Scientist: The target is a DUF2612 domain-containing protein from Enterobacteriaceae: MRILRSQVFRSALEQYPAQKDDIAAMLSFLSRIEIKTSSDLTALFPYASTDECGITQIGFAGSFAGGNLIFTGRFNYPGQFVIADDILPAKS

The starting binder is a nanobody: EVQLVESGGGLVQPGGSLRLSCAASGVTGRIIQMGWFRQAPGKGREFVATHTSTRYIDRTNYADSVKGRFTISRDNAGNSVYLQMNSLRAEDTAVYYCLFAIPSSSSYYYVKFYWGQGTQVTVSS

The predicted pose of the binder on its target:
């Protein structure tokens, strides 16, 4: 999918430098996957959540359990893009 | 524990070919994406190629700079991924890393990214 506001990933690289490779992997993963419907999203991320405002949360992690991050964004399936909102640390 | 081991790197002349391999051990979950990244000195890791395979999606993607020259493939019987690199150029010089994306089934589903150790590819006349 096309990622709008991809600057969110650049900001995350500055804020979470220990996870830079996983942030790059997440950027590439979202950019390269084709998610045509919400069912496709659930097939890739069985527990991804979308709130009343249409914001979808997807967790991602690397080698270190304490480094779990959450991508938030708005998916537009007909347009094949996602509007990046933020990348945040996962709450324990 | 999931471990990924790359092999097949080396020194090659421009126009040459190399085949990279990545073998995974300790995989207990479904692998939804296998791929290759590369890192030139002083740069971040850059996307090269991926194979995404789920119940509903089976597709490959390539960086524009490698399309038509590189081919990703995987072993149907195991957890191995390959990168056939043809018509190599000096700009392809980098450490090549394989990447597996595996969903976690813990209390909150996360995509876990597992990286190999890297294999050096040097294209020099």
């Amino acid at each position: 999918m096309r990622i709008l506001r991809s600057q969110v990933f650049r900001s995350a690289l500055e804020q979470y430098p220990a996870q830079k490779d996983d942030i790059a992997a997440m950027l590439s993963f979202l950019s390269r996957i084709e998610i045509k419907t919400s069912s496709d999203l659930t097939a890739l991320f069985p527990y991804a959540s979308t709130d009343e405002c249409g914001i979808t949360q997807i967790g991602f992690a690397g080698s270190f359990a304490g480094g779990n991050l959450i991508f938030t964004g708005r998916f537009n399936y007909p347009g094949q893009f996602v509007i990046a909102d933020d990348i945040l640390p996962a709450k324990s | 524990e999931v471990q990924l081991v790359e092999s097949g790197g080396g020194l090659v002349q421009p126009g040459g070919s190399l085949r990279l391999s990545c073998a995974a051990s300790g995989v207990t979950g479904r692998i939804i994406q296998m791929g290759w990244f590369r890192q030139a000195p002083g740069k971040g890791r850059e996307f090269v190629a991926t194979h995404t395979s789920t119940r509903y999606i089976d597709r490959t993607n390539y960086a524009d700079s490698v399309k038509g020259r590189f081919t990703i493939s995987r072993d149907n019987a195991g957890n191995s991924v390959y990168l056939q690199m043809n018509s190599l150029r000096a700009e392809d010089t980098a450490v090549y890393y394989c990447l597996f994306a595996i969903p976690s089934s813990s209390s909150y589903y996360y995509v876990k990214f597992y990286w190999g150790q890297g294999t050096q590819v040097t294209v020099s006349s």

Where do they meet?

Colleague: On the target, the site includes a helix bearing Asp21, Ala25, Met26, Phe29 and Arg32, the stretch from Glu34 to Ala48, and a strand containing Gly59, Phe60 and Ala61. The nanobody uses its three CDR loops and part of its framework. Numbering is sequential along each chain rather than by antibody convention. All structures and binding changes here are computed, not measured.

Scientist: Is binding lost with the binder edit Ile32Trp?

Colleague: Yes, predicted binding declines. In CDR1, Ile32 rests against the target's Phe29. Tryptophan reaches the target's Leu44, Phe45 and Pro46 instead, and although binder Ile57 picks up Leu44, binder Leu99 loses target Ala25. The bulky ring may disturb the fit against the helix. The starting design remains the running best.

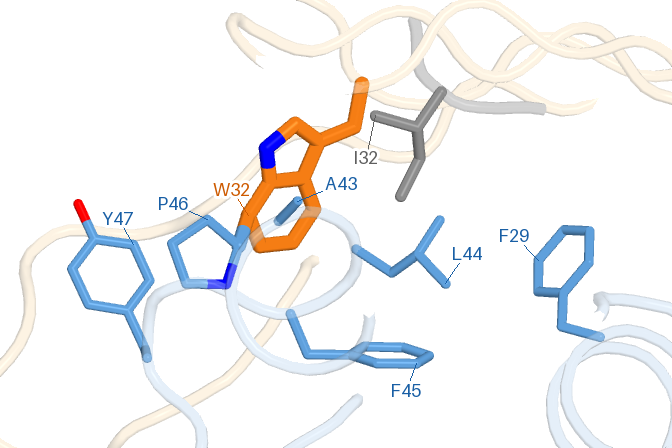
Ile32Trp near target Phe29, Leu44, Phe45 and Pro46, with the old side chain gray, the new one orange and target residues blue. Each close-up shows one of several predicted models, with close polar atoms joined by dashes; some don't hold up in repeat predictions, and the text doesn't count them.

Scientist: Gain, loss or no change from Leu99Phe with Phe113Leu?

Colleague: A large predicted loss. Both are in CDR3. Leu99 touches the target's Ala25, while Phe113 nestles among the target's Asp22, Ala25, Met26, Phe29 and Phe60 and forms a backbone hydrogen bond with its Ala61. The variant has no reliable placement, and this pair alone cannot tell us which edit is responsible.

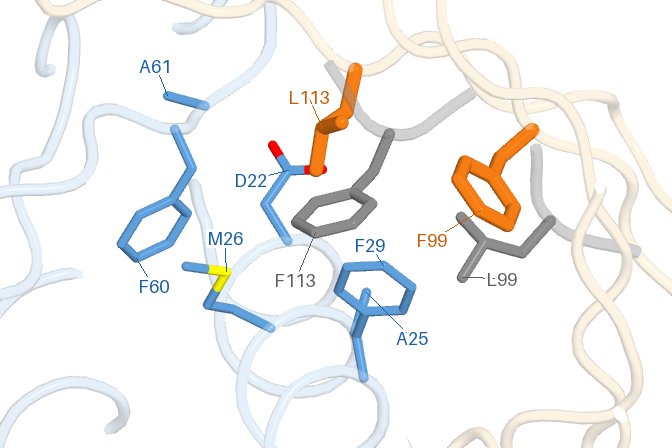
Leu99Phe and Phe113Leu with target Ala25, Met26, Phe29 and Phe60.

Scientist: Would Thr50Glu with Phe113Glu make a stronger or a weaker candidate?

Colleague: Much weaker, the prediction suggests, with no dependable binding position. Thr50 in CDR2 only grazes the target's Arg32. Glutamate at 113 would put a charge in a largely hydrophobic pocket near the target's Asp22, which is plausibly costly, though the edits aren't separated.

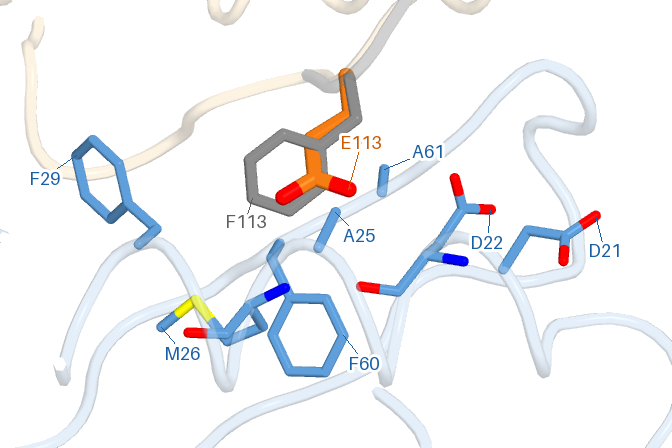
Phe113Glu near target Asp22, Met26, Phe29 and Phe60, with the variant laid onto the earlier design's pose.

Scientist: Does Phe113Leu alone improve recognition of the target?

Colleague: No, predicted recognition worsens sharply, and the placement is again uncertain. So this edit is damaging even without Leu99Phe. Leucine is hydrophobic, but probably cannot replace a broad, flat ring between the target's Met26, Phe29 and Phe60.

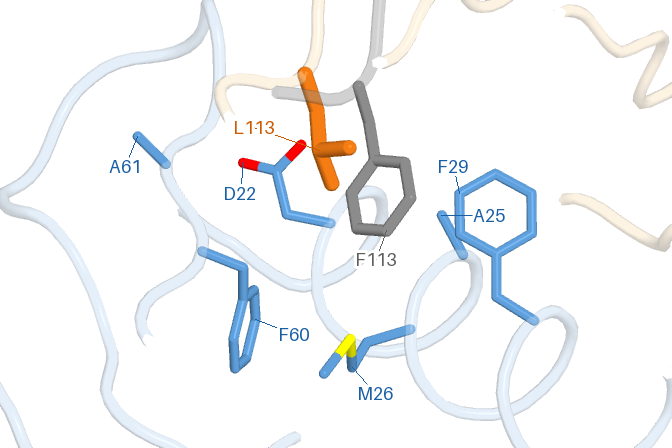
Phe113Leu beside target Met26, Phe29 and Phe60.

Scientist: Explain what Phe113Ile does to binding.

Colleague: It is predicted to impair binding severely, leaving no trustworthy pose. Isoleucine has leucine's size but branches nearer the backbone. Neither shape serves, which suggests that the pocket between the target's helix and strand needs more than greasiness.

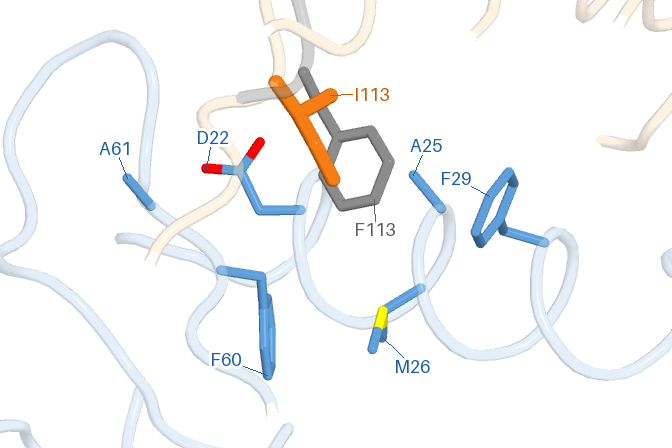
Phe113Ile among target Ala25, Met26, Phe29 and Phe60.

Scientist: What happens to binding with Ile32Leu and Tyr109Met?

Colleague: It is expected to stay put. Leu32 keeps the contact with the target's Phe29. In CDR3, Tyr109 lies against the target's Tyr47; flexible methionine keeps that, adds the target's Phe45, Ala48 and Ser49, and makes a backbone hydrogen bond with its Gly59. The extra contacts bring the pair no clear advantage, so neither edit is kept.

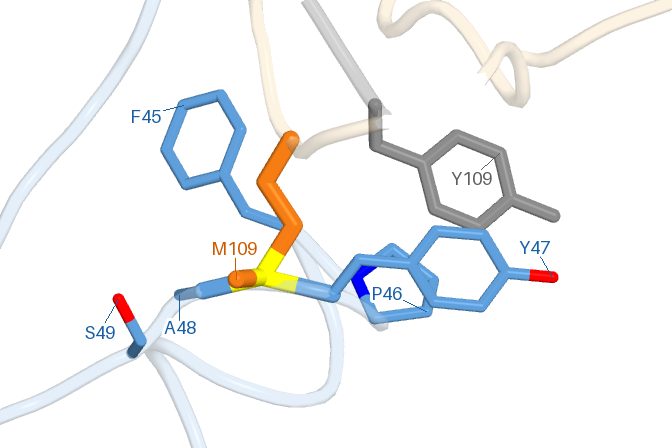
Tyr109Met beside target Phe45, Tyr47, Ala48 and Ser49.

Scientist: Is binding lost with Val111Thr and Lys112Asp?

Colleague: Yes, predicted binding falls steeply, and no convincing pose emerges. Val111 in CDR3 touches the target's Phe45 and pairs its backbone with the target's Gly59 and Ala61, whereas Lys112 just brushes Ala61. Threonine brings a hydroxyl to a nonpolar contact and aspartate reverses a charge; either could be responsible.

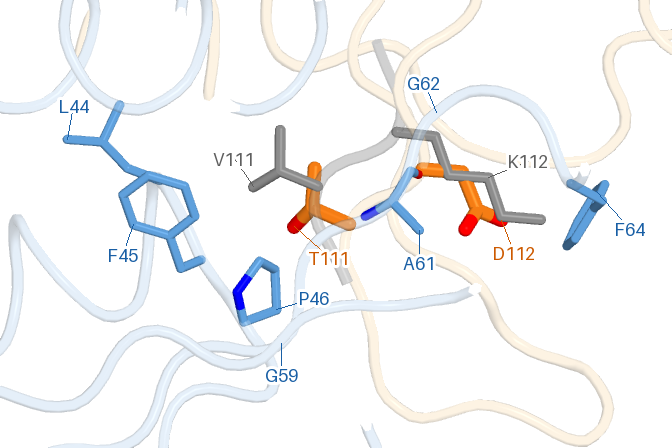
Val111Thr and Lys112Asp near target Phe45, Gly59 and Ala61.

Scientist: Gain, loss or no change from Ile57His?

Colleague: A predicted gain. In CDR2, Ile57 leans against the target's Glu34, whereas histidine forms a hydrogen bond with it. A polar side chain plausibly suits that acidic neighbor better than a hydrocarbon does. This variant becomes the running best.

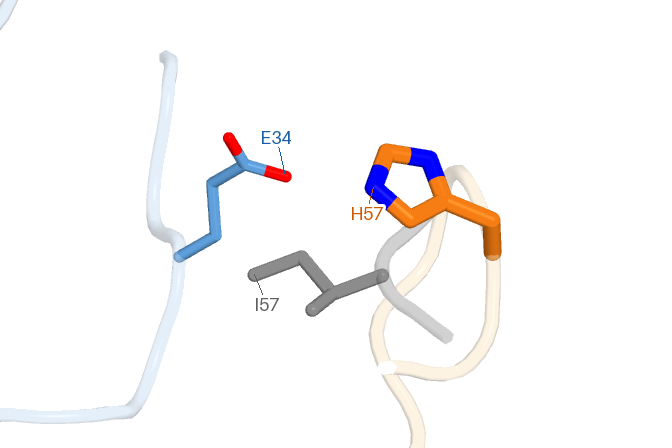
Ile57His beside target Glu34, with the old binder laid onto the new pose.

Scientist: On that design, would Thr54Ser with Phe113Ile be a stronger or a weaker candidate?

Colleague: Far weaker, by prediction, with no settled placement. Thr54 in CDR2 now only skims the target's Glu34, and serine removes just a methyl group. Phe113Ile was damaging by itself, so losing the ring from the pocket is the likelier cause.

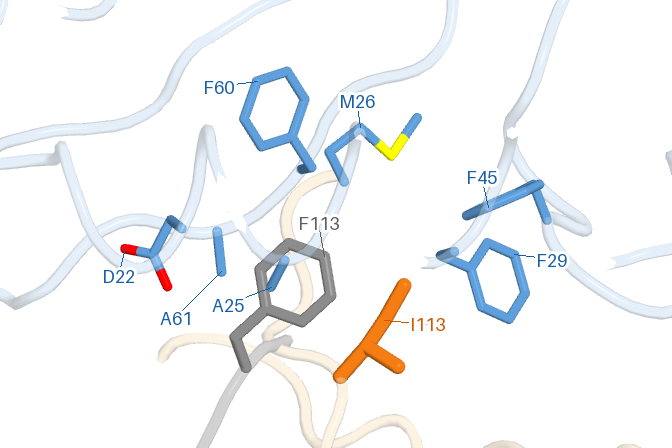
Phe113Ile with target Met26, Phe29, Phe45 and Phe60.

Scientist: Do Tyr56Asp and His57Asn improve recognition?

Colleague: No, predicted recognition is essentially unaffected. In the running best, Tyr56 touches the target's Lys36 and hydrogen-bonds to its Asp40, while His57 bonds to its Glu34. Neither replacement holds a steady contact. These bonds therefore look dispensable, and the earlier gain at 57 may owe more to replacing isoleucine with something polar. The running best keeps Tyr56 and His57.

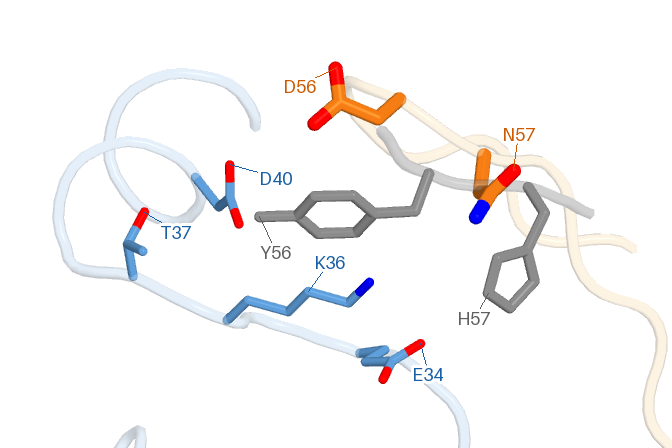
Tyr56Asp and His57Asn near target Glu34, Lys36 and Asp40.

Scientist: Explain what Val111Lys with Phe113Leu does to binding.

Colleague: It greatly impairs predicted binding, and the pose cannot be trusted. Lysine puts a charge where valine meets the target's Phe45 and Phe60, which seems unsuitable. But Phe113Leu alone already caused a large loss, so we learn little about the lysine.

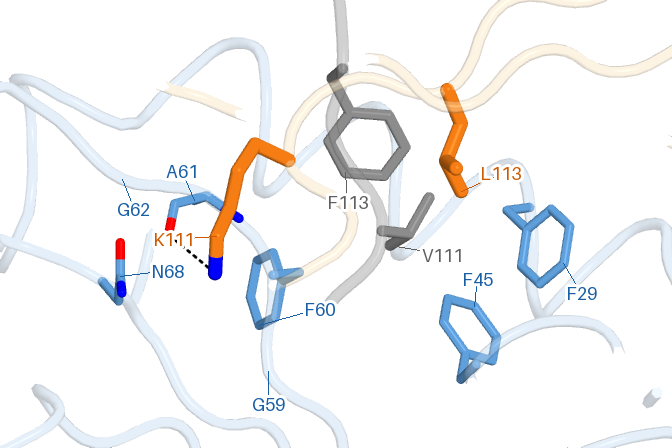
Val111Lys and Phe113Leu near target Phe29, Phe45, Phe60 and Ala61.

Scientist: What happens to binding in the Phe113His variant?

Colleague: It likely goes down, though the predicted drop is milder than with leucine or isoleucine. The binder adopts a different pose, with histidine against the target's Phe29 and Phe45. It loses the rest of the pocket and the backbone bond to target Ala61. A smaller, more polar ring appears to be only a partial substitute.

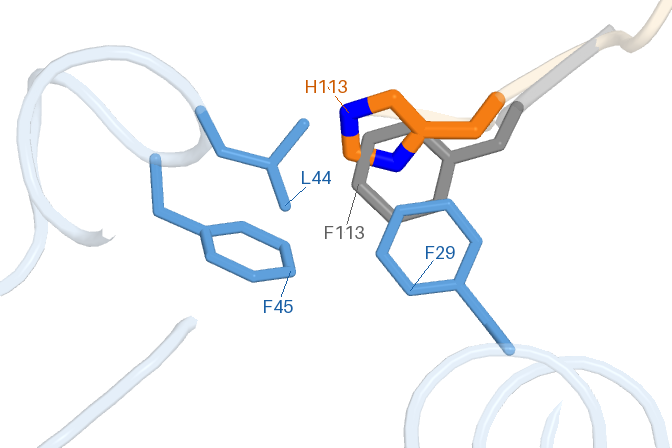
Phe113His near target Phe29, Leu44 and Phe45, with the old binder laid onto the new pose.

Scientist: Is binding lost with Tyr109Pro?

Colleague: No, the prediction is a gain. Proline trades the target's Tyr47 for its Phe45 and Ala48, keeping the backbone bond to its Gly59 that Tyr109 makes in the running best. Binder Val111 also gains target Met26. Methionine reached similar partners without a gain in its paired variant, so proline's rigid backbone may be what helps. This is the new running best.

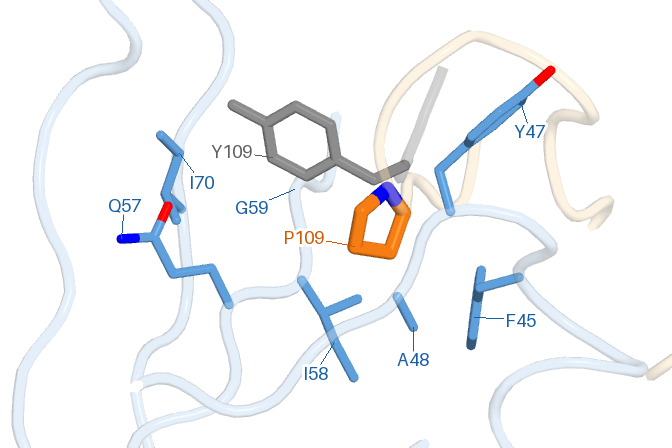
Tyr109Pro beside target Phe45, Tyr47, Ala48 and Gly59.

Scientist: Gain, loss or no change from Arg55Leu?

Colleague: No appreciable change is predicted. Arg55 in CDR2 hardly reaches the target's Asp40, so there is no firm salt bridge to lose. Leucine settles against the target's Asp40 and Ala43, apparently adding little at this edge of the site. The edit isn't kept.

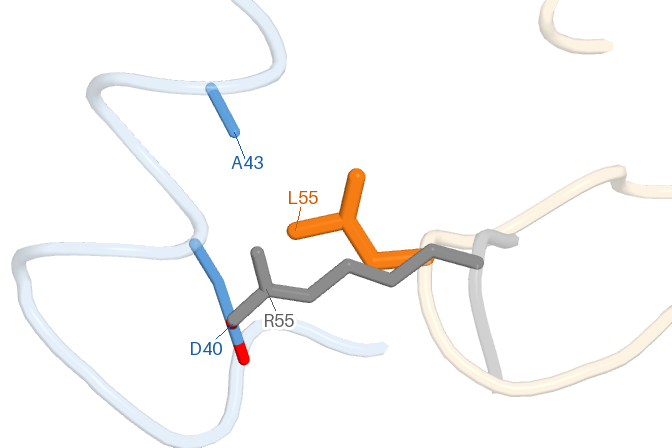
Arg55Leu near target Asp40 and Ala43.

Scientist: Would the Pro109Phe variant be a stronger or a weaker candidate?

Colleague: Weaker, as modelled. Phenylalanine meets the target's Ala61 and Asn68, giving up its Phe45 and Ala48 and the backbone bond to its Gly59. Binder Val111 also loses target Met26 and Phe29. This fits the idea that compact, rigid proline holds CDR3 in a useful shape, so proline stays.

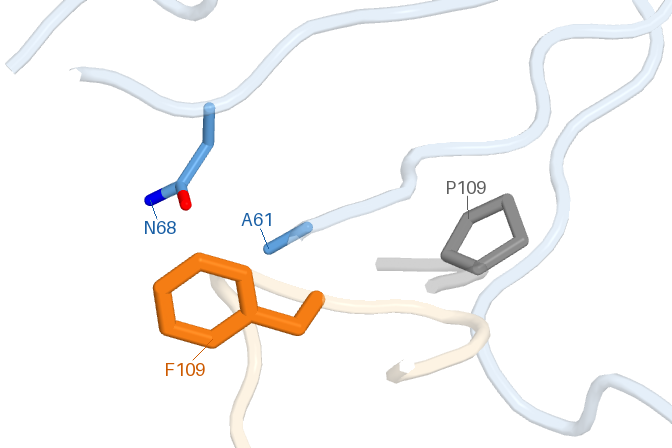
Pro109Phe near target Ala61 and Asn68, with the old binder laid onto the new pose.

Scientist: Does Gln33Ala improve recognition?

Colleague: No, predicted recognition becomes much worse. This CDR1 position touches the target's Phe29 with either side chain. Elsewhere, binder Leu99, Ala101 and Pro109 lose target Ala25, Phe29 and Phe45, respectively. Binder Arg30 gains a hydrogen bond to the backbone of target Ala43, and binder Phe37 and Phe47 gain contacts along the helix. Glutamine may help support CDR3, but the contacts don't fully explain so large a drop.

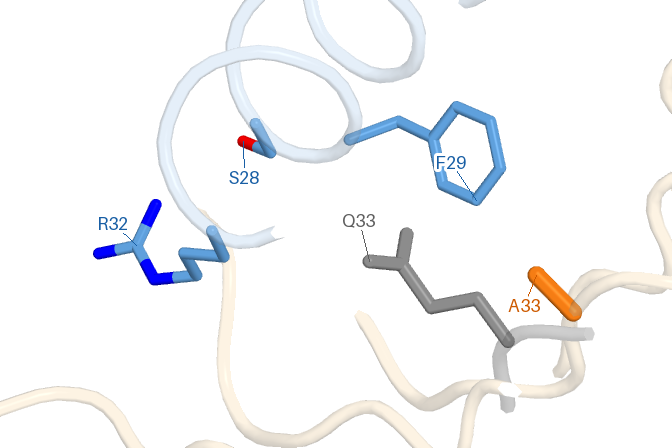
Gln33Ala beside target Ser28, Phe29 and Arg32.

Scientist: Explain what Ser107Thr does to binding.

Colleague: It leaves predicted binding about unchanged. Both residues at this CDR3 position only graze the target's Tyr47, so the added methyl group seems to have little to engage. Serine stays.

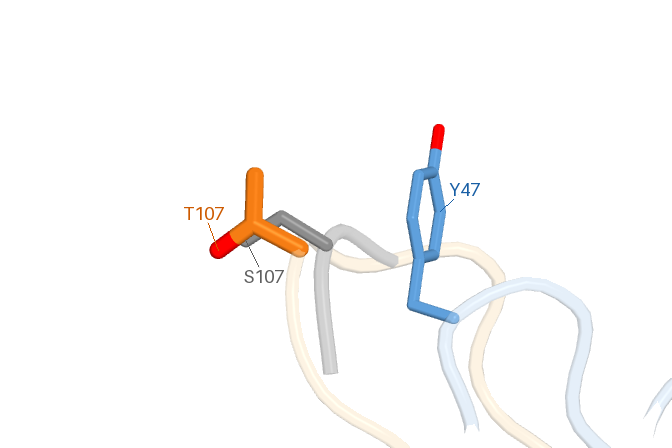
Ser107Thr near target Tyr47.

Scientist: What happens to binding in the Ser106Asp variant?

Colleague: It likely stays put, according to the prediction. Aspartate, like serine, makes only glancing contact with the target's Tyr47. The charge is probably tolerated because it can face solvent. The running best is unchanged.

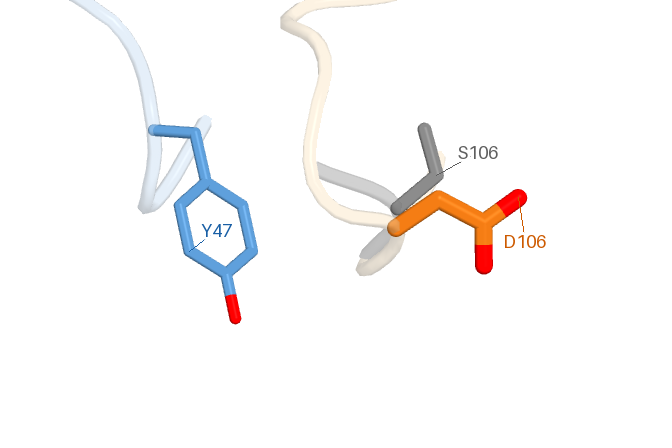
Ser106Asp near target Tyr47.

Scientist: Is binding lost with Arg55Ser and Val111Ile?

Colleague: No, binding is predicted to improve. Ser55 just brushes the target's Ala43. Ile111 keeps the target's Phe29 and Phe45 and both backbone bonds, though it gives up Met26 and Phe60, and binder Ala101 loses target Phe29. In CDR2, Tyr56 gains target Leu44, while His57 touches target Ile33 and hydrogen-bonds to the backbone of target Arg32. The larger hydrophobic side chain or the shorter residue at 55 may let the binder settle differently, but neither can take the credit alone. Both are kept.

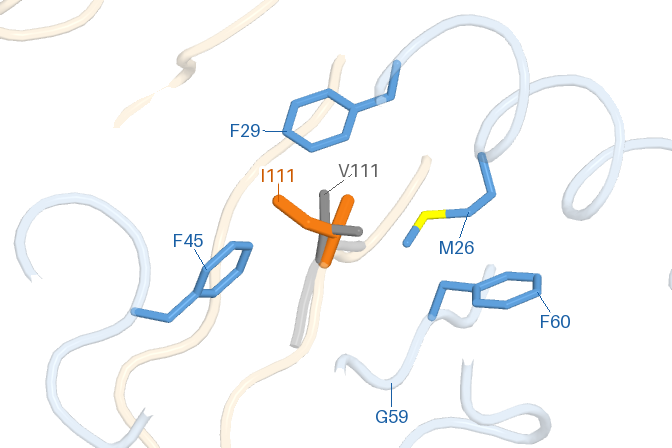
Val111Ile among target Met26, Phe29, Phe45, Gly59 and Phe60.

Scientist: Which design comes out best overall?

Colleague: That last variant, carrying Arg55Ser, Ile57His, Tyr109Pro and Val111Ile. It is predicted to bind far better than the start, with a confidently modelled interface.

Its sequence is: EVQLVESGGGLVQPGGSLRLSCAASGVTGRIIQMGWFRQAPGKGREFVATHTSTSYHDRTNYADSVKGRFTISRDNAGNSVYLQMNSLRAEDTAVYYCLFAIPSSSSYPYIKFYWGQGTQVTVSS

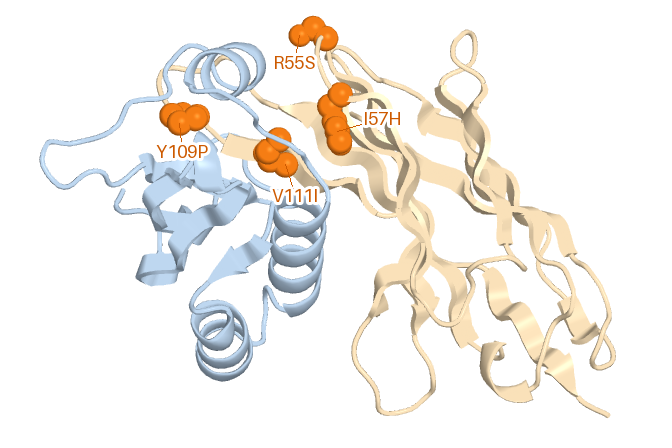
The final complex, with the target pale blue, the binder pale orange and side chains that differ from the start as orange spheres.

Scientist: So what does this target want from a binder?

Colleague: The predictions favor a hydrophobic CDR3 whose backbone pairs with the target's Gly59 and Ala61. Binder position 113 wants phenylalanine, set among the target's Ala25, Met26, Phe29 and Phe60. Position 111 suits a branched nonpolar residue against the target's Phe29 and Phe45, and 109 does best with proline.

They also favor keeping the binder's Gln33, a moderately sized aliphatic residue at 32, and a polar one at 57 near target Glu34. Salt bridges from binder Arg45 to target Asp21 and binder Arg59 to target Glu34 persist, as does the hydrogen bond from binder Trp115 to target Asp22, though no variant tests them. Binder positions 55, 106 and 107 appear tolerant.

The predictions argue against replacing Phe113, trimming Gln33, or placing tryptophan at 32 or phenylalanine at 109. Polar residues at 111 look risky, although they appear only alongside other edits. Extra contacts count for little unless the CDR3 fit against the target's helix and strand is preserved.